User: The target is the UPF0506 domain-containing protein from Schistosoma.

Target sequence: MCFGVGEYCDGAGHRKCCPPHSCKLINPREGVCVRGPCLQSKEQCVRGEDCCSGHCVLGHCSDK

Starting nanobody, numbered sequentially like the target: QVQLVESGGGLVQAGGSLRLSCAASGSSFIFNFMGWYRQAPGKQREVVATSPINGITNYADSVKGRFTISRDNDKNTVDLQMNNLKPEDTADYYCRADLLVSESTLRAYWGQGTQVTVSS

Computed backbone of the complex, before any changes:
Amino acid sequence: MCFGVGEYCDGAGHRKCCPPHSCKLINPREGVCVRGPCLQSKEQCVRGEDCCSGHCVLGHCSDK
Amino acid sequence: QVQLVESGGGLVQAGGSLRLSCAASGSSFIFNFMGWYRQAPGKQREVVATSPINGITNYADSVKGRFTISRDNDKNTVDLQMNNLKPEDTADYYCRADLLVSESTLRAYWGQGTQVTVSS
């Protein structure tokens, strides 16, 4: 189960943000899911590492 | 403008209790986090207790079983009940609140702090 923008996440990875969101930590153990600085699904990309999902398919970031 | 004001600090003997209170003004929003941090002389500021919006509280290991955080979203307050106080609890205690002001920006607000001194 993953969490959306504004939901609680942790630094241990038990509560993960749904891609492409990232866990913005407020202390070493706790954070809030935010829209990250990485490329969102369907945005133009060159490399998978530029995408929040880690996947660049046919020049666009993919969910999987 | 969001302002956080702490109260309840002071001098107490070891084994005693204090209740800290923090009131947020200037906002009708429910904060994503409210919590208490502390800083002892010569040490880095550390988390003591947090109350995230979903109600799952967290505590530093050193205060578990002795401190209780509680939050009142109607009054926009967060309190810290400190029982069985020890000299090592001596610190400046700070209220913090975090608010998601956009999908990508989480803003932190801090109070001015309240001193807690625990004598043996």
């Amino acid at each position: 189960m993953c969490f959306g923008v504004g939901e609680y996440c942790d630094g241990a990875g038990h509560r993960k943000c749904c891609p492409p969101h990232s866990c913005k930590l407020i202390n070493p153990r706790e954070g809030v899911c935010v829209r990250g600085p990485c490329l969102q699904s369907k945005e133009q990309c060159v490399r998978g590492e530029d995408c929040c999902s880690g996947h660049c398919v046919l020049g666009h970031c993919s969910d999987k | 403008q969001v302002q956080l004001v702490e109260s309840g600090g002071g001098l107490v003997q070891a084994g005693g209790s204090l209740r800290l209170s923090c009131a947020a003004s200037g906002s009708s929003f429910i904060f994503n986090f409210m919590g208490w941090y502390r800083q002892a002389p010569g040490k880095q500021r550390e988390v003591v207790a947090t109350s995230p919006i979903n109600g799952i509280t967290n505590y530093a290991d050193s205060v578990k079983g002795r401190f209780t955080i509680s939050r009142d979203n109607d009054k926009n307050t967060v309190d810290l009940q400190m029982n069985n106080l020890k000299p090592e609890d001596t610190a400046d205690y700070y209220c913090r609140a975090d608010l998601l002001v956009s999908e990508s920006t989480l803003r932190a607000y801090w109070g001015q702090g309240t001193q807690v001194t625990v004598s043996s």

Model: However plausible, the structures and binding effects here are all computed, not measured.

User: Round 1 mutates the binder's Ile53 to Lys, in CDR2, where Ile has no steady target contact. Tighter, looser or the same binding?

Model: Tighter, by prediction, so this becomes the baseline. Lys53 hydrogen-bonds to target Tyr8, while binder Asn32 loses its bond to target Gly6 and binder Leu100 leaves target Val5. The new bond uses backbone, so it doesn't explain why lysine helps.

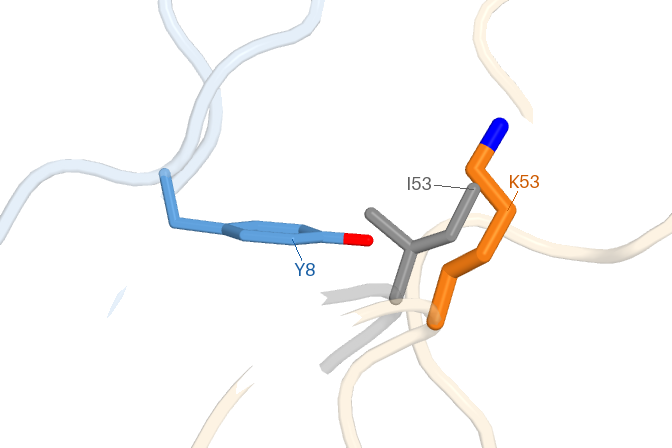
Ile53 to Lys beside target Tyr8, with the old side chain gray, the new one orange and the target blue. In every panel, a dashed line is a polar contact in that particular model; only those that persist from model to model count as bonds in the text.

User: Round 2 makes Phe33 to Leu, Thr50 to Tyr, Glu103 to Ile and Leu106 to Asp. On the target, Phe33 (CDR1) contacts Tyr8, Ile26 and Glu30 through Val32, and Thr50 (CDR2) hydrogen-bonds to Glu30. In CDR3, Glu103 salt-bridges target Arg35 and Leu106 rests on target Lys24 and Val32. Does complementarity improve?

Model: No, predicted binding worsens greatly, and no reliable pose emerges. Losing a salt bridge and putting charge against a valine could both hurt.

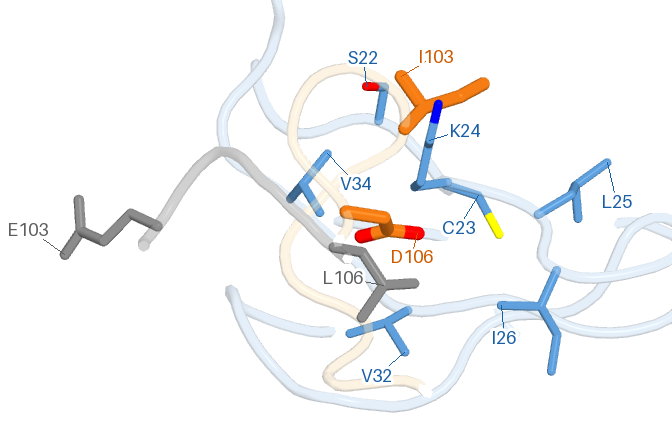
Glu103 to Ile and Leu106 to Asp, overlaid on the baseline pose near target Lys24, Ile26, Val32 and Val34.

User: Round 3 pairs Phe33 to Leu with Glu103 to Phe, at that same patch and salt bridge. Is it predicted to bind more strongly?

Model: No, it appears to bind more weakly, again with no dependable pose. Phenylalanine cannot pair with target Arg35's charge, though Leu33 may share the blame.

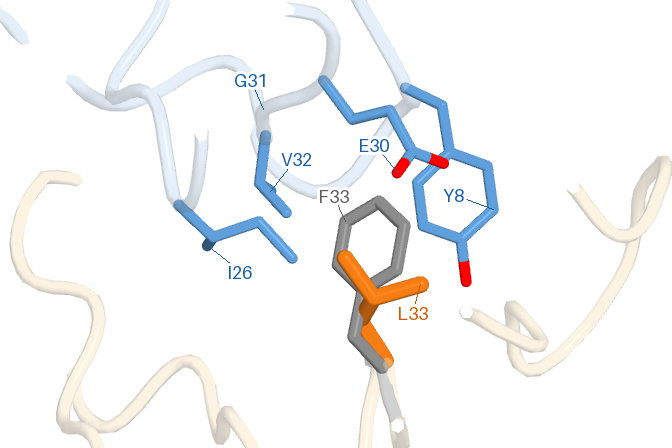
Phe33 to Leu, overlaid on the baseline pose among target Tyr8, Ile26 and Val32.

User: Round 4 makes Ser28 to Thr, Phe33 to Ile, Pro52 to Ser and Asp98 to Asn. Besides Phe33's patch, Pro52 touches target Tyr8 and Asp98 target Ile26, while Ser28 has no lasting contact. Does binding get better or worse?

Model: Better, the predictions say, and all four join the baseline. Ile33 keeps the patch except target Glu30, and the other three keep their predecessors' contact patterns. Binder Asn32 regains its bond, and binder Ile56 reaches target Tyr8 and Arg15. Smaller side chains may let the loops settle closer, but no single mutation can be credited.

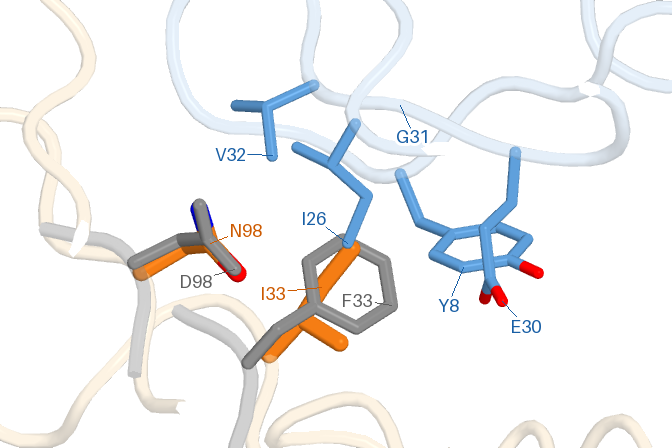
Phe33 to Ile and Asp98 to Asn, with target Tyr8, Ile26 and Val32.

User: Round 5 makes Asn32 to Arg, Ile56 to Leu, Tyr59 to Trp and Leu100 to Trp. Asn32 bonds to target Gly6's backbone, Ile56 touches target Tyr8 and Arg15, Tyr59 has a backbone bond with target Arg29, and Leu100 meets target Val5. What's the verdict?

Model: Much looser, as modelled, without a trustworthy pose. Three larger side chains may crowd the interface.

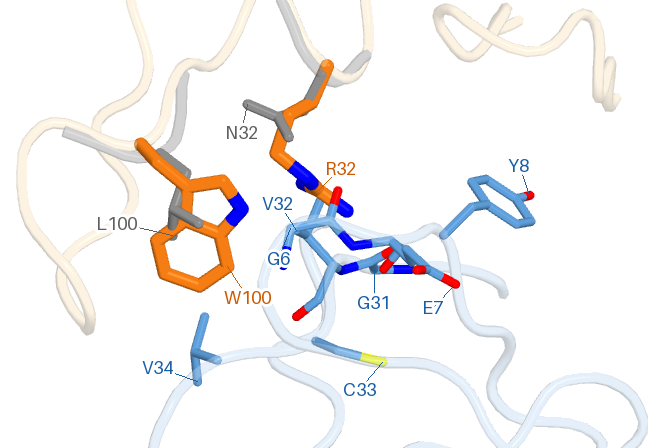
Leu100 to Trp and Asn32 to Arg, overlaid on the baseline pose near target Gly6, Tyr8 and Val32.

User: Round 6 makes Thr50 to Arg, Ile56 to Phe, Arg96 to Gly and Glu103 to Asp. The old residues engage target Glu30, Tyr8 and Arg15, Ile26's backbone, and Arg35, respectively. Is the fit improved?

Model: No, computed binding is far worse, and the pose is uncertain. Glycine gives up Arg96's hydrogen-bonding side chain and aspartate shortens the reach toward target Arg35, but the effects can't be separated.

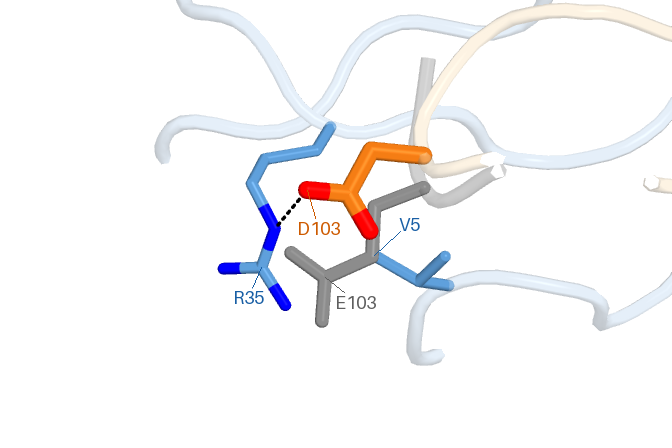
Glu103 to Asp, with target Val5 and Arg35.

User: Round 7 is Ile33 to His alone. The isoleucine nestles against target Tyr8, Ile26, Gly31 and Val32. Is stronger binding predicted?

Model: No, it appears weaker. His33 bonds to target Gly31's backbone and touches Glu30 but loses Val32, and binder Ile56 leaves target Arg15. A polar ring probably suits this largely hydrophobic patch less well.

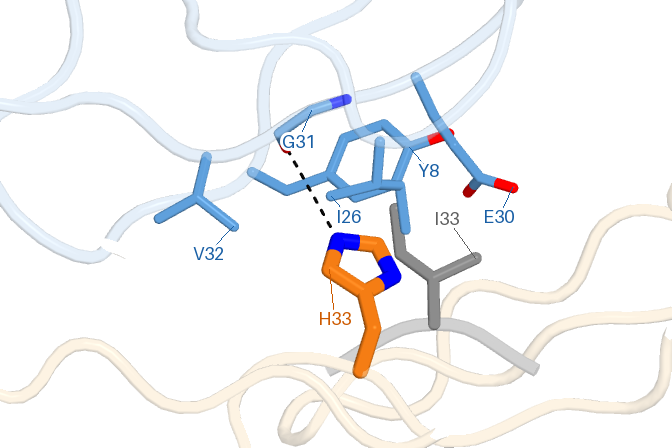
Ile33 to His among target Tyr8, Ile26, Glu30, Gly31 and Val32.

User: Round 8 makes Thr50 to Arg and Ser104 to Tyr. Thr50 bonds to target Glu30, and Ser104 grazes target Val34 and Arg35. Better or worse?

Model: Far worse, by prediction, with no convincing pose. Either bulky replacement might be hard to accommodate.

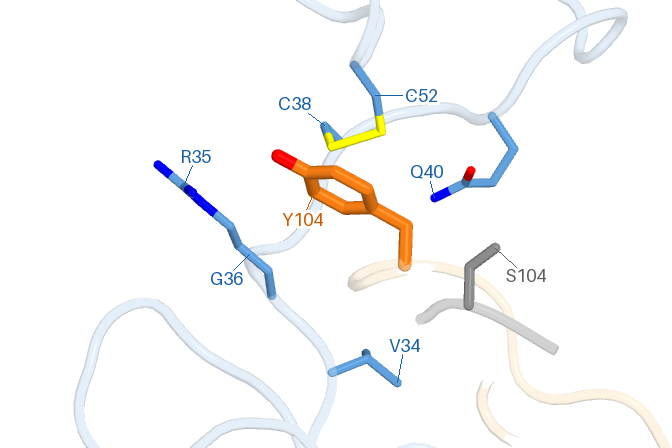
Ser104 to Tyr near target Val34, Arg35 and Cys38.

User: Round 9 reverts Ile33 to Phe and Ser52 to Pro. Both current residues touch target Tyr8. Tighter, looser or the same?

Model: Looser, in the prediction. Phe33 recovers target Glu30, but Pro52 has no steady contact, binder Ile56 loses target Tyr8 and Arg15, and framework Tyr37 loses its bond to target Asn27. This suggests the Ile33 and Ser52 pair contributed in round 4.

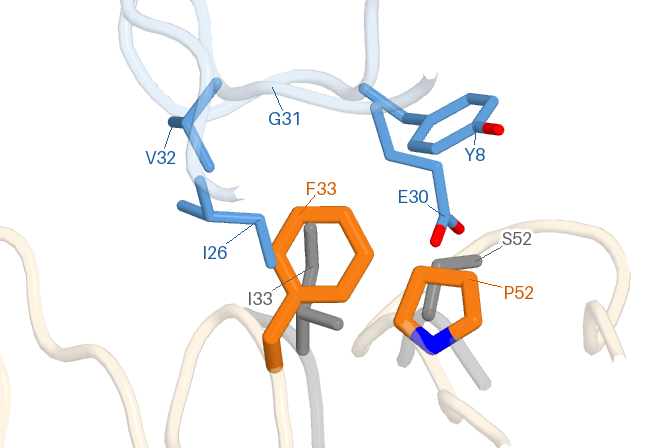
Ile33 to Phe and Ser52 to Pro, with target Tyr8, Ile26 and Glu30.

User: Round 10 makes Ile33 to Tyr, in the hydrophobic patch, and Ser104 to Glu, at the fringe by target Arg35. Does complementarity improve?

Model: No, modelled binding worsens. Tyr33 adds target Glu30 and a bond to Gly31's backbone, and Glu104 lies against target Arg35 without a salt bridge. Binder Ile56 again loses target Arg15, perhaps because the ring shifts CDR2.

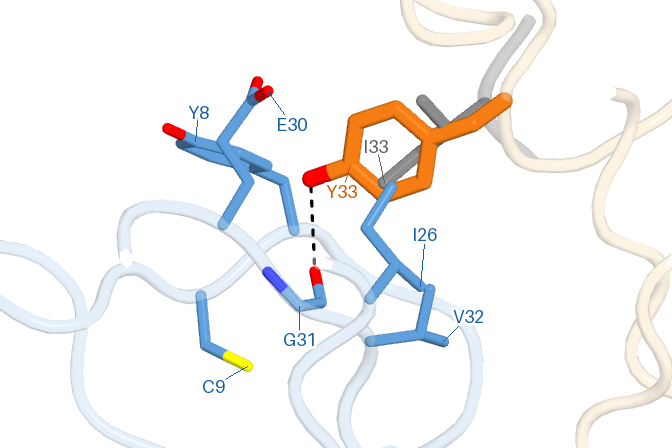
Ile33 to Tyr among target Tyr8, Ile26, Glu30 and Gly31.

User: Round 11 mutates Asn98, which touches target Ile26, to Tyr. Is it predicted to bind more strongly?

Model: No, it appears comparable, so Asn98 stays. Tyr98 still touches target Ile26, while binder Tyr37 and Arg96 lose their bonds to target Asn27 and Ile26. The larger surface may offset those losses.

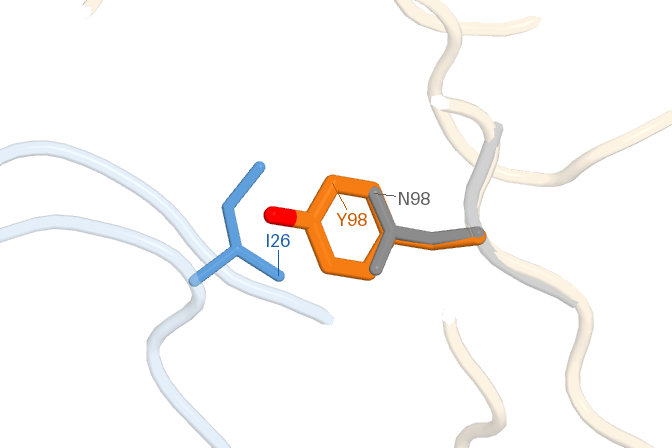
Asn98 to Tyr beside target Ile26, with the old binder overlaid on the new pose.

User: Round 12 tries Ile33 to Tyr by itself, against target Tyr8, Ile26, Gly31 and Val32. Does binding get better or worse?

Model: Worse, the model suggests. Tyr33 again bonds to target Gly31. Binder Asn32 and Lys53 gain backbone bonds with target Tyr8, but Asn32 loses target Gly6 and Ile56 loses both partners. The ring is enough to hurt, probably by displacing its neighbors.

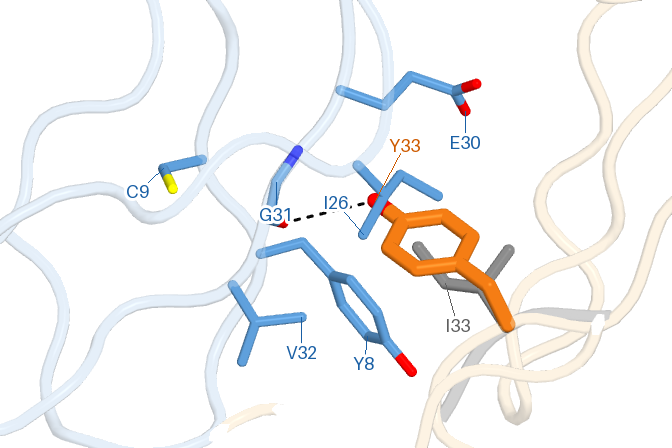
Ile33 to Tyr near target Tyr8, Ile26 and Gly31, with the old binder overlaid on the new pose.

User: Round 13 makes Ser52 to Arg and Lys53 to Arg. Ser52 touches target Tyr8, and Lys53 now only brushes target Gly6. Your verdict?

Model: Looser, as computed. Arg52 salt-bridges target Glu30 but sits near target Arg15, and Arg53 forms a backbone bond with target Tyr8. Binder Asn32 trades target Gly6 and Val32 for Tyr8. Repulsion and crowding may outweigh the salt bridge.

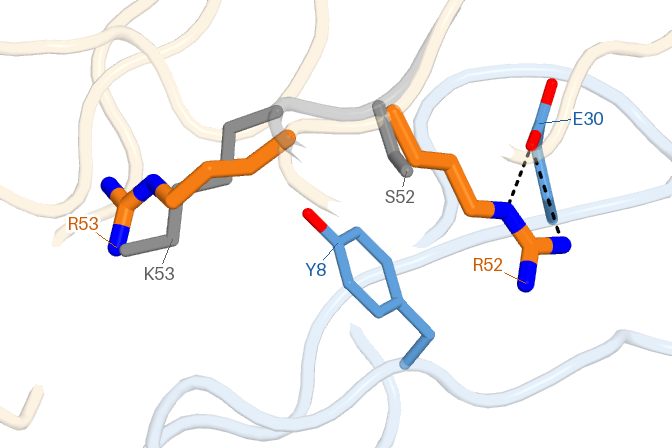
Ser52 to Arg and Lys53 to Arg by target Tyr8 and Glu30, with the old binder overlaid on the new pose.

User: Round 14 makes Ile33 to Lys, Ile56 to Gln, Asn98 to Val and Glu103 to Lys. The isoleucines flank target Tyr8, Asn98 touches target Ile26, and Glu103 pairs with target Arg35. Is the fit improved?

Model: No, predicted binding drops sharply, leaving no credible pose. Charge in the hydrophobic patch and a positive residue facing target Arg35 are both plausible causes.

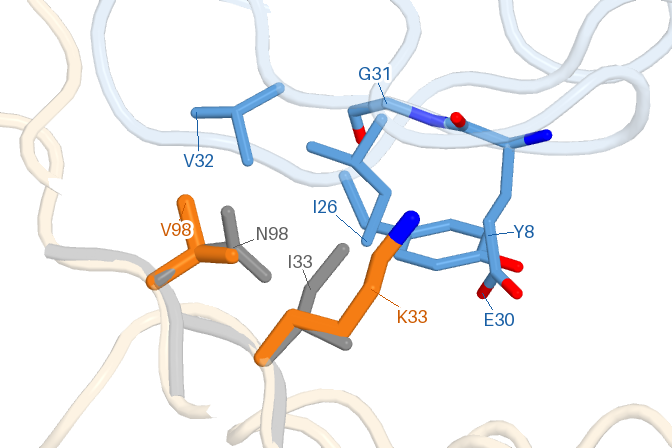
Ile33 to Lys and Asn98 to Val, overlaid on the baseline pose near target Tyr8, Ile26 and Val32.

User: Round 15 makes Asn32 to Gly, Tyr59 to Ala, Glu103 to Ser and Ser104 to Asp. The first three bond to target Gly6, Arg29 and Arg35, respectively, and Ser104 skims Arg35. Is stronger binding predicted?

Model: No, it appears weaker. Gly32 loses contact and Ala59 hardly reaches target Arg29. Ser103 keeps the backbone bond with target Arg35, but neither it nor Asp104 forms a salt bridge. Those losses probably add up.

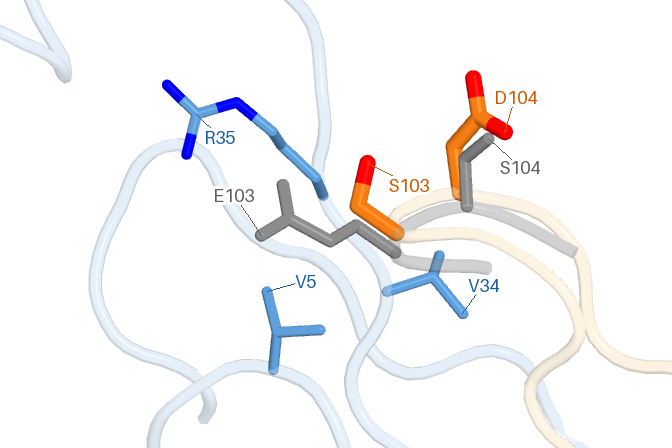
Glu103 to Ser and Ser104 to Asp, with target Val5, Val34 and Arg35.

User: Round 16 makes Thr50 to Arg, at the bond with target Glu30, and Ser104 to Ile, near target Val34 and Arg35. Better or worse?

Model: Much worse, by prediction. Arg50 salt-bridges target Glu30, and Ile104 touches target Arg35, Leu39 and Asp50. However, binder Tyr37 and Tyr59 lose their bonds, and binder Arg107 nears the like-charged target Arg47. The nanobody may be pushed out of position.

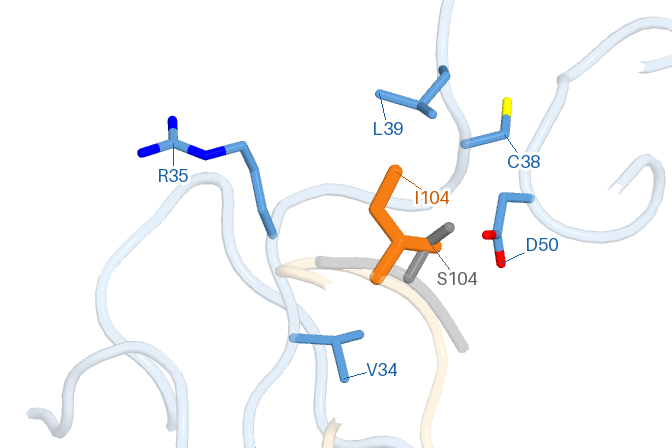
Ser104 to Ile near target Arg35, Leu39 and Asp50, with the old binder overlaid on the new pose.

User: Round 17 makes Asn58 to Leu in CDR2 and Ala108 to Ser in CDR3. Asn58 now only grazes target Tyr8 and Glu30, and Ala108 has no steady contact. Tighter, looser or the same?

Model: Tighter, as modelled, and both enter the baseline. Leu58 lies against target Arg29 and Glu30, whose carbon stems can suit a nonpolar partner. Ser108 stays out of contact, so leucine is the likelier contributor, though it isn't tested alone.

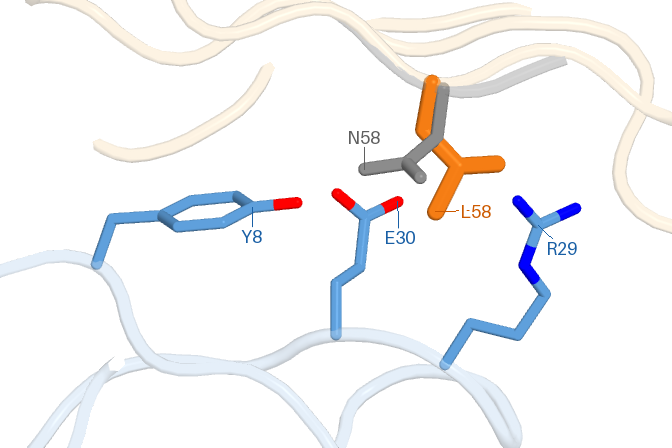
Asn58 to Leu, with target Tyr8, Arg29 and Glu30.

User: Round 18 makes Ile33 to Glu and Ser52 to Gly, both currently touching target Tyr8. Does complementarity improve?

Model: No, predicted binding is far worse, with no reliable pose. Glutamate would bring negative charge into the hydrophobic patch near target Glu30, and glycine may loosen CDR2.

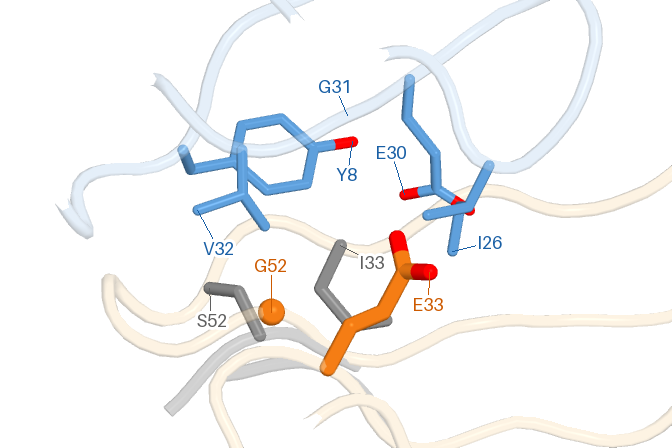
Ile33 to Glu and Ser52 to Gly, overlaid on the baseline pose near target Tyr8, Ile26 and Glu30.

User: Which design is best overall?

Model: The round 17 design, which also carries the mutations from rounds 1 and 4. It is predicted to bind far better than the start, with moderate confidence in its interface.

Final sequence: QVQLVESGGGLVQAGGSLRLSCAASGSTFIFNIMGWYRQAPGKQREVVATSSKNGITLYADSVKGRFTISRDNDKNTVDLQMNNLKPEDTADYYCRANLLVSESTLRSYWGQGTQVTVSS

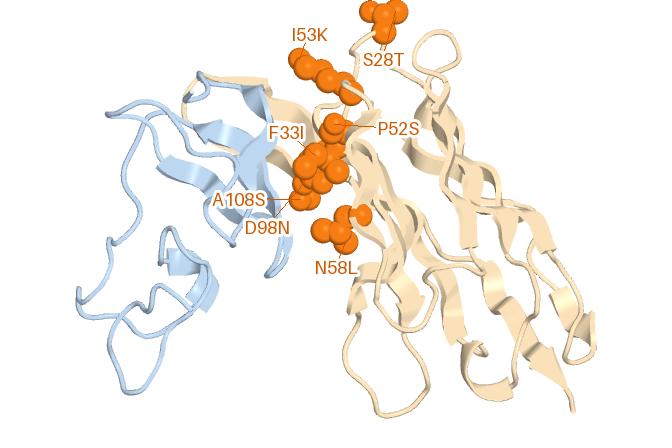
The final complex, with the target pale blue, the binder pale orange and side chains that differ from the start as orange spheres.

User: What does this target want from a binder?

Model: The predictions favor a compact hydrophobic residue at binder position 33, against target Tyr8, Ile26 and Val32. Isoleucine beats histidine and tyrosine there, despite their extra hydrogen bond. In CDR2, they favor small, polar Thr50 and Ser52 by target Glu30 and Tyr8, Lys at 53, and nonpolar Ile56 and Leu58 against target Arg15, Arg29 and Glu30.

The best design also keeps Glu103's salt bridge to target Arg35, nonpolar Leu100 and Leu106 on target Val5 and Val32, and hydrogen bonds from Asn32, Tyr37, Tyr59 and Arg96. Position 98 tolerates Asn or Tyr.

The predictions disfavor rings at 33. They also disfavor variants with charge at 33, arginine at 50 or 52, or replacements for Glu103 or Ser104, although those changes only appear in combinations. A new salt bridge or hydrogen bond seems to be worth little here if it unseats the surrounding contacts.